Side-chain replacements in a minibinder against a Corynebacterium polyketide cyclase/dehydrase

The target was a Corynebacterium polyketide cyclase/dehydrase, with this sequence: MASVRVEVHGPAAPEEAWERYLHPERWTTWAPHLTSVAASTAVLRRGTTGTVTALGVVPARFEVLSVDPESRSWSWAVRVGPVELVLHHSLSSLSARAGGSDAPGTAAGITMTGPWPVLTAYRPLMRRALRRLVR

The starting design was a 76-residue helical minibinder: MSDLDEELEAAMARVDPRELRRLYRELERRLDDLFYGDPDATPEERAEYAEVIRDNAERTERGKLIVLVAVLEAAR

In silico complex, binder last:
């Protein structure tokens, strides 16, 4: 098992980016590798389950492990056949980092845990998605 | 010992090499379209994708097989 972290920055407000995470049926609008999403709940919460299809041909099942609106973080387990990834997402305000509360901007981070070959293959797809999440 | 490792090993032992080659070509085409065929992709993103392809070709054939077998099994 290995772990990889990705962080991207963008101009979207953290509230906007958080809304993009909370609505699974909208994930295909910002994650260009996702072609379909079906979730057991319209709004993401602990215990939400579902399926996604990547690149039109890679199905995966998922279960949401945690959602924390106060810290704007959430985690989920994603299974592709016999392989499982655990993904932890977090958002933080770039204006807080710069010392100005009115400046827009978000840092979106993900820590991915799983088999190294799978993490390496997924990393460029996730980085692209996160850039669009915070665009 | 892990149940996931045993499941993966079993899947790898039964895989048809012709199915793997077809899947690899299809995934490569779709990924190439996403990174090289999409003007929204940045040069940095394209460079990361190229690094991943090079790394898979040079580091381990087993790692590439793990990814492809996972996708085949997920489609069953």
């Amino acid at each position: 098992m290995a772990s990889v972290r990705v962080e991207v920055h963008g101009p979207a407000a953290p509230e906007e980016a958080w809304e993009r995470y909370l609505h699974p049926e909208r994930w295909t609008t910002w994650a260009p590798h996702l072609t379909s999403v079906a979730a057991s709940t319209a709004v993401l919460r602990r215990g939400t389950t579902g399926t996604v299809t990547a690149l039109g041909v890679v199905p995966a099942r998922f279960e949401v492990l945690s959602v924390d609106p106060e810290s704007r973080s959430w985690s989920w387990a994603v299974r592709v056949g016999p392989v499982e990834l655990v993904l932890h997402h977090s958002l933080s305000s770039l204006s807080a980092r710069a010392g100005g509360s009115d400046a827009p901007g978000t840092a979106a981070g993900i820590t991915m845990t799983g088999p190294w070959p799978v993490l390496t293959a997924y990393r460029p797809l996730m980085r692209r998605a996160l850039r669009r999440l915070v665009r | 010992m892990s149940d996931l490792d045993e499941e993966l090993e079993a899947a790898m032992a039964r895989v048809d090499p012709r199915e793997l080659r077809r899947l690899y070509r299809e995934l490569e085409r779709r990924l190439d379209d996403l990174f090289y065929g999409d003007p929204d992709a940045t040069p940095e993103e394209r460079a990361e994708y190229a690094e991943v392809i090079r790394d898979n070709a040079e580091r381990t054939e087993r790692g590439k097989l793990i990814v492809l077998v996972a996708v085949l099994e997920a489609a069953r």

The site on the target combined a largely nonpolar patch, including Leu55, Val57, Val58, Val80 and Pro82, with a helical stretch running from Pro117 and Val118 to Arg127, Arg128, Arg131 and Arg132. All structures and outcomes here were computed by a prediction model, and none was measured in a laboratory. Each mutant was compared with the template, the best design up to that point.

The first mutant, E45D, shortened a glutamate in binder helix 3 that formed salt bridges with target Arg128 and Arg131. Predicted binding stayed level. Aspartate kept both bridges, suggesting that either acid could serve, although binder Asp40 and Thr42 lost touch with Arg131. The template stood.

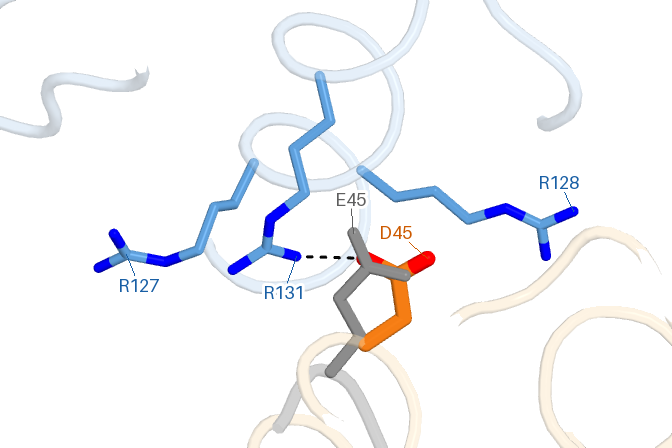
E45D beside target Arg127, Arg128 and Arg131, with the old side chain gray, the new one orange and target residues blue. In every panel, a dashed line is a polar contact in that particular model; the text counts only contacts that most of the models share.

R30Y replaced a helix 2 arginine that lay against target Leu55 and Val57 and hydrogen-bonded to the Leu55 backbone. The computed verdict was impairment. Tyrosine bonded to target Thr35 and touched Leu55 and Gly56, but the rigid ring perhaps fitted this edge less well than a flexible arginine.

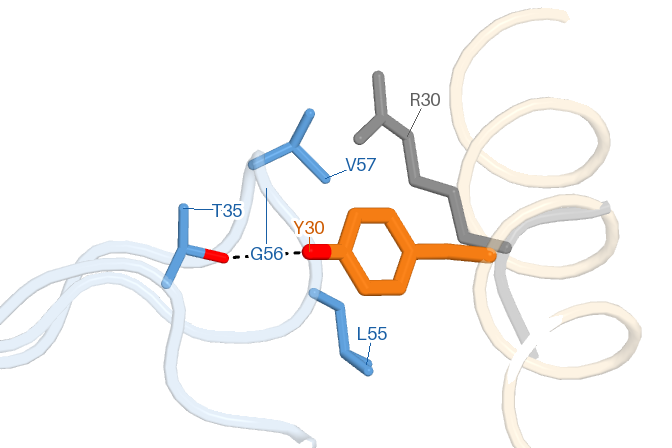
R30Y with target Thr35, Leu55, Gly56 and Val57.

L4R+F35R+E48D altered a leucine touching target Pro82, a phenylalanine resting on Pro124, Leu125 and Arg128, and a glutamate paired with Arg123 and Arg127. In silico, the combination lowered affinity. Binder Arg4 paired with target Glu84 but sat near the like-charged Arg79, while binder Arg35 only grazed Arg128 and Asp48 turned to Arg131. Trading the aromatic ring for a positive charge among arginines was a plausible cause, though it was not tested alone.

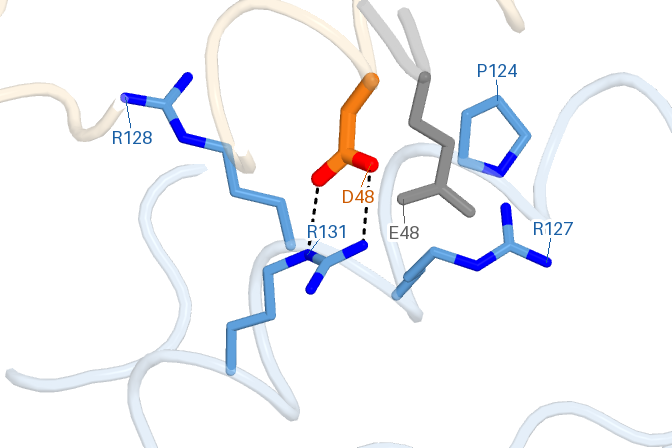
E48D with target Pro124, Arg127, Arg128 and Arg131, the old binder overlaid on the new pose.

I66M changed a helix 3 isoleucine that just brushed target Pro117 and Val118. It left modelled affinity essentially unchanged and was not kept. Methionine reached target Pro115 and Pro117, apparently one adequate nonpolar fit replacing another.

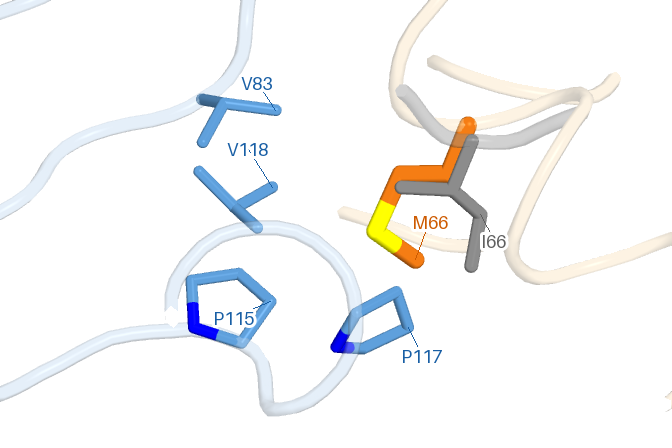
I66M with target Val83, Pro115, Pro117 and Val118.

E73L removed the charge from a helix 3 residue lying against target Pro82. The prediction was no real difference, so the template stayed. Leucine met target Val57 instead, but binder Ala70 and Val71 lost contacts with Val83 and Val58, which may have cancelled any gain.

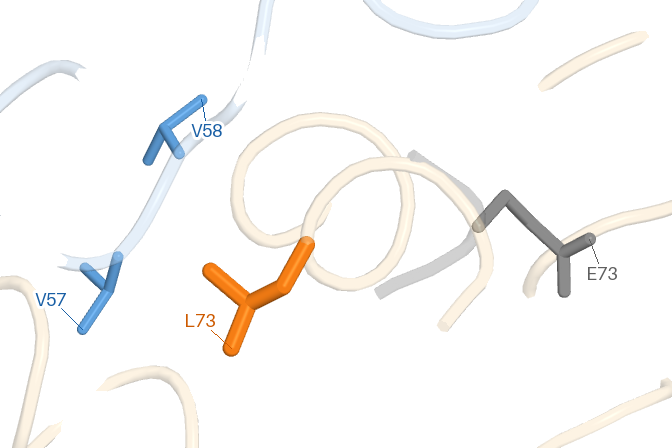
E73L with target Val57 and Val58, the old binder overlaid on the new pose.

E45D+E48D+V52A shortened three helix 3 side chains: the glutamate paired with target Arg128 and Arg131, the glutamate paired with Arg123 and Arg127, and a valine touching Pro124. Predicted binding rose, and this mutant became the template. Asp45 kept its partners, Asp48 bridged Arg127 and Arg131, and Ala52 still touched Pro124. Binder Arg59 gained contact with target Pro117 and a hydrogen bond to Thr120. Shorter side chains may have let the helix settle more snugly, but no single replacement could be credited, and E45D alone had been neutral.

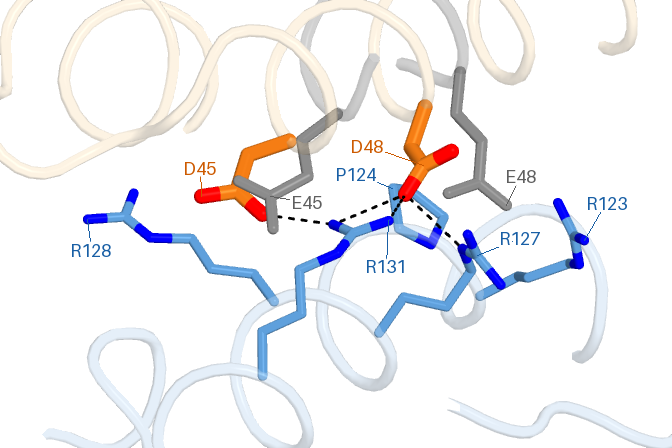
E48D and E45D with target Arg123, Pro124, Arg127, Arg128 and Arg131.

L8F+G63K+V71E replaced a helix 1 leucine touching target Pro82, a helix 3 glycine grazing Pro117, and a valine resting on Val58. The computed verdict was severe impairment. The binder shifted its pose, with Phe8 lying on target Val83, Pro115, Pro117 and Val118, while neither Lys63 nor Glu71 found a steady partner. Placing charges against nonpolar surface was probably costly, although the bulkier Phe8 could also have contributed.

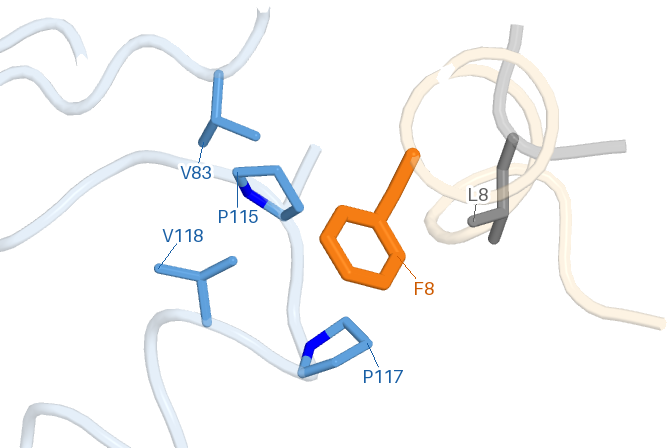
L8F with target Val83, Pro115, Pro117 and Val118, the old binder overlaid on the new pose.

E51R reversed the charge of a helix 3 residue paired with target Arg123. In silico, affinity hardly moved, and the template stood. The new arginine sat near Arg123 despite their like charges, so that salt bridge seemed dispensable.

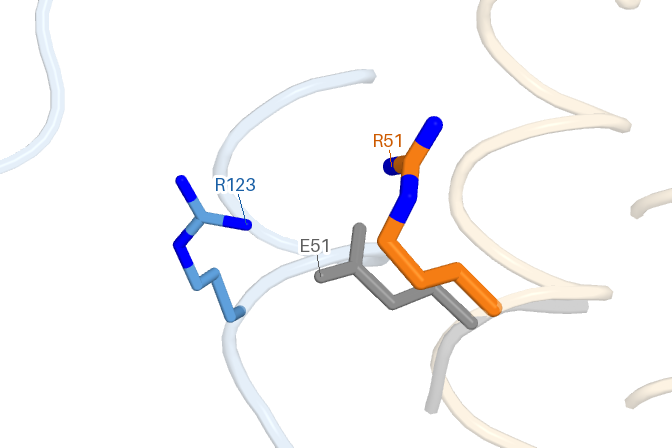
E51R with target Arg123.

D38N+E73D+A75S altered a loop aspartate paired with target Arg128, the glutamate against Pro82, and an alanine skimming Val57 and Pro59. Together they lowered modelled affinity. Binder Asn38 only brushed Arg128, Asp73 touched Gly81 and Pro82, and Ser75 remained marginal. The lost salt bridge was the likeliest explanation, though the three replacements were not separated.

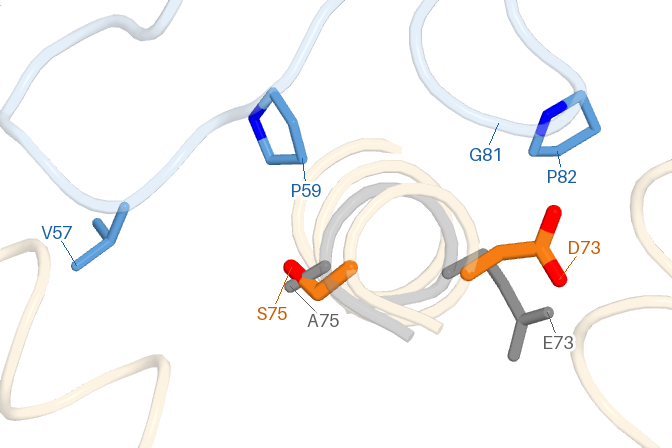
E73D and A75S with target Val57, Pro59, Gly81 and Pro82.

T60V exchanged a hydroxyl for a methyl on a helix 3 threonine with no steady target contact. The prediction was better binding, and the mutant became the template. Valine settled against target Thr120 and Ala121, where a wholly nonpolar side chain presumably avoided the cost of burying a hydroxyl. Elsewhere, binder Glu26 and Leu27 gained contact with target Val57, and Leu27 also with Leu55, while Glu7 and Leu8 in helix 1 let go of Pro82.

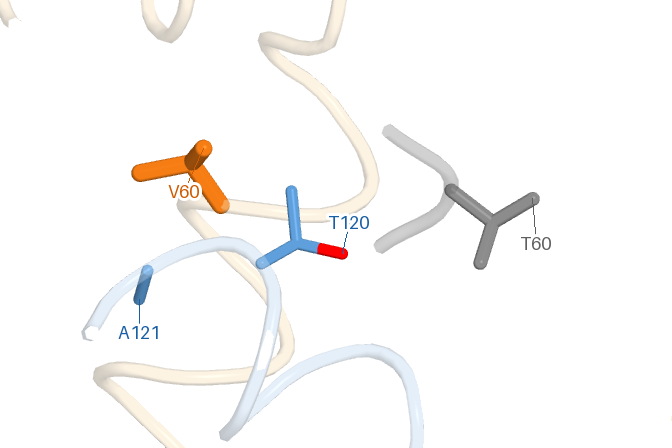
T60V with target Thr120 and Ala121, the old binder overlaid on the new pose.

L34R+A41E+D48E changed a helix 2 leucine lying on target Pro32 and His33, a loop alanine grazing Arg128, and the aspartate that touched Pro124 and bridged Arg127 and Arg131. Predicted binding dropped. Binder Glu41 gained a salt bridge to Arg128 and Glu48 kept both of its own, but Arg34 retained only the backbone hydrogen bond to Arg128. Binder Phe35 and Glu48 also came away from Pro124. The added bridge apparently could not make up for the lost nonpolar packing.

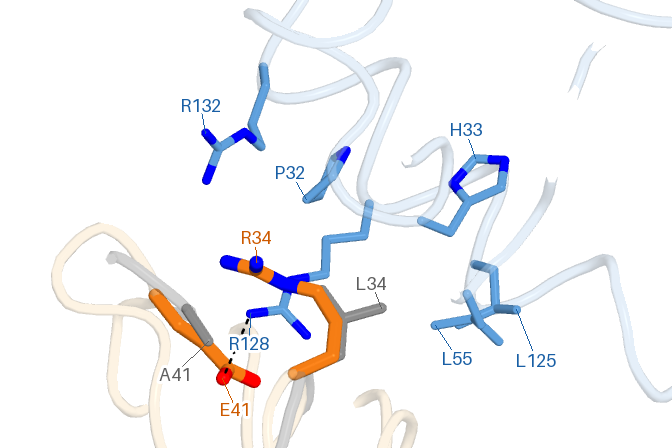
L34R and A41E with target Pro32, His33, Leu55, Leu125, Arg128 and Arg132.

L27V+E73D+A74E replaced the leucine against target Leu55 and Val57, a glutamate now without a steady partner, and an alanine brushing Gly81. The computed verdict was no appreciable change, and none was kept. Binder Val27 scarcely reached the target, Asp73 stayed free, and Glu74 touched Gly81 and paired with target Arg61. The new bridge may have offset the thinner packing.

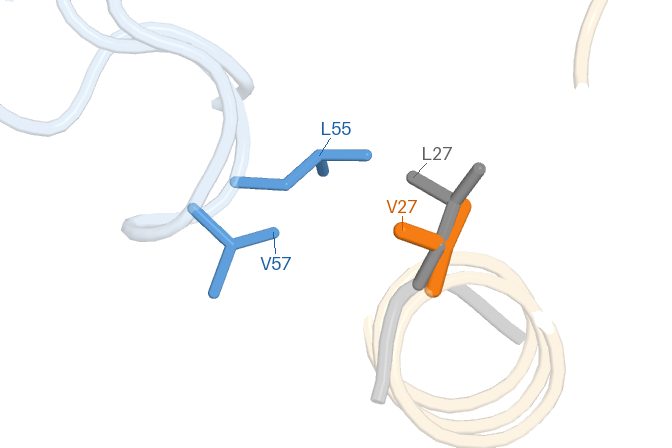
L27V with target Leu55 and Val57.

R21E+R59T+E61R altered binder Arg21 and Glu61, neither in steady contact with the target, and binder Arg59, which lay along target Trp116, Pro117 and Thr120. In silico, affinity was much the same, so the template stayed. Thr59 still touched Pro117 and Thr120, and the other two remained unengaged, suggesting that reaching Trp116 was not essential.

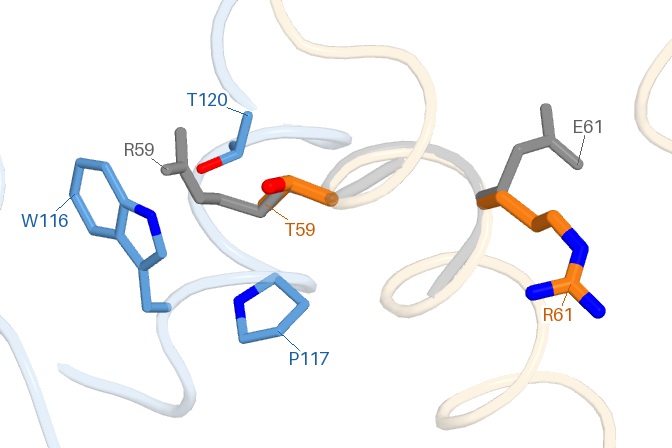
R59T and E61R with target Trp116, Pro117 and Thr120.

R21E was then tried alone, reversing the charge of that unengaged helix 2 arginine. Modelled affinity held steady, and the replacement was not adopted. The glutamate found no target partner either, as would be expected away from the interface.

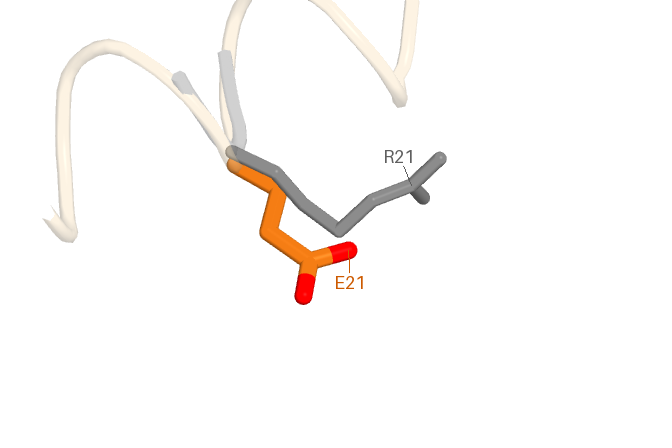
R21E, with no target residue near enough to be drawn.

R62H replaced a helix 3 arginine resting on target Pro117. The prediction was no real difference, and the template stood. Histidine touched the same proline, so this contact probably needed neither the length nor the full charge of arginine.

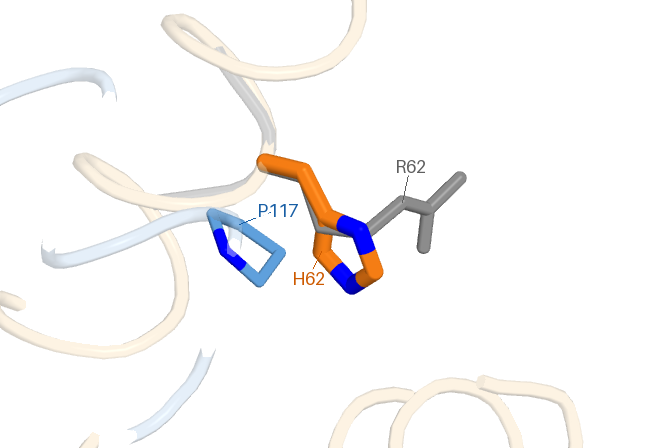
R62H with target Pro117.

G63V added a branched side chain where the helix 3 glycine skimmed target Pro117 and Val118. Predicted binding fell. Valine touched Pro117, Val118 and Ala121, but binder Val60 lost Thr120, and Arg62 and Ile66 lost Pro117. The extra bulk probably wedged the helices apart, which would also fit the poor showing of the mutant containing G63K.

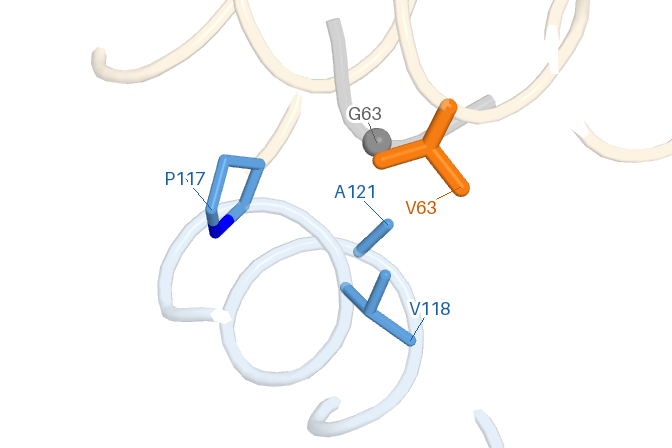
G63V with target Pro117, Val118 and Ala121.

The best design overall carried E45D+E48D+V52A+T60V. It was predicted to bind far better than the start, with a confidently modelled interface, and had this sequence: MSDLDEELEAAMARVDPRELRRLYRELERRLDDLFYGDPDATPEDRADYAEAIRDNAERVERGKLIVLVAVLEAAR

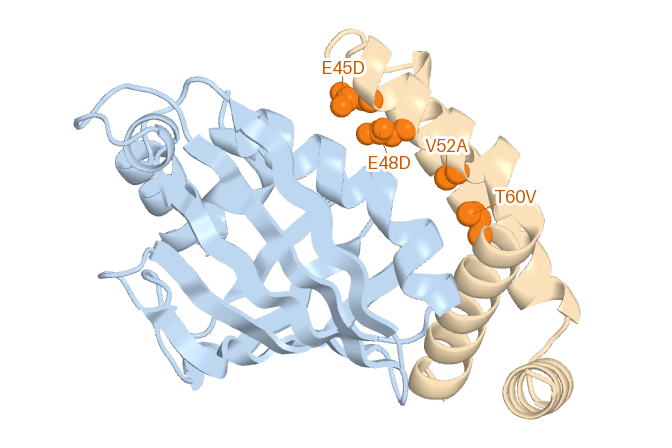
The final complex, with the target pale blue, the binder pale orange and side chains differing from the start shown as orange spheres.

Taken together, the predictions favored acids facing the target's arginines and close nonpolar packing beside them. Binder Asp38, Asp40, Glu44, Asp45 and Asp48 served the cluster of Arg127, Arg128, Arg131, Arg132 and Arg135. Binder Leu31, Leu34 and Phe35 covered target Leu55, Pro32, His33, Pro124 and Leu125, with arginine preferred to tyrosine at neighboring position 30. Binder Val67, Ala70 and Val71 covered the patch around target Val58 and Val80.

Along the target helix, the predictions favored valine at binder position 60 and glycine at 63, and the best design combined alanine at 52 with aspartates at 45 and 48. Positions 21, 51, 62, 66 and 73 tolerated the single replacements tried. They disfavored bulk at 63 and, on the evidence of combined mutants only, charges at 34, 35 or 71 and loss of the acid at 38.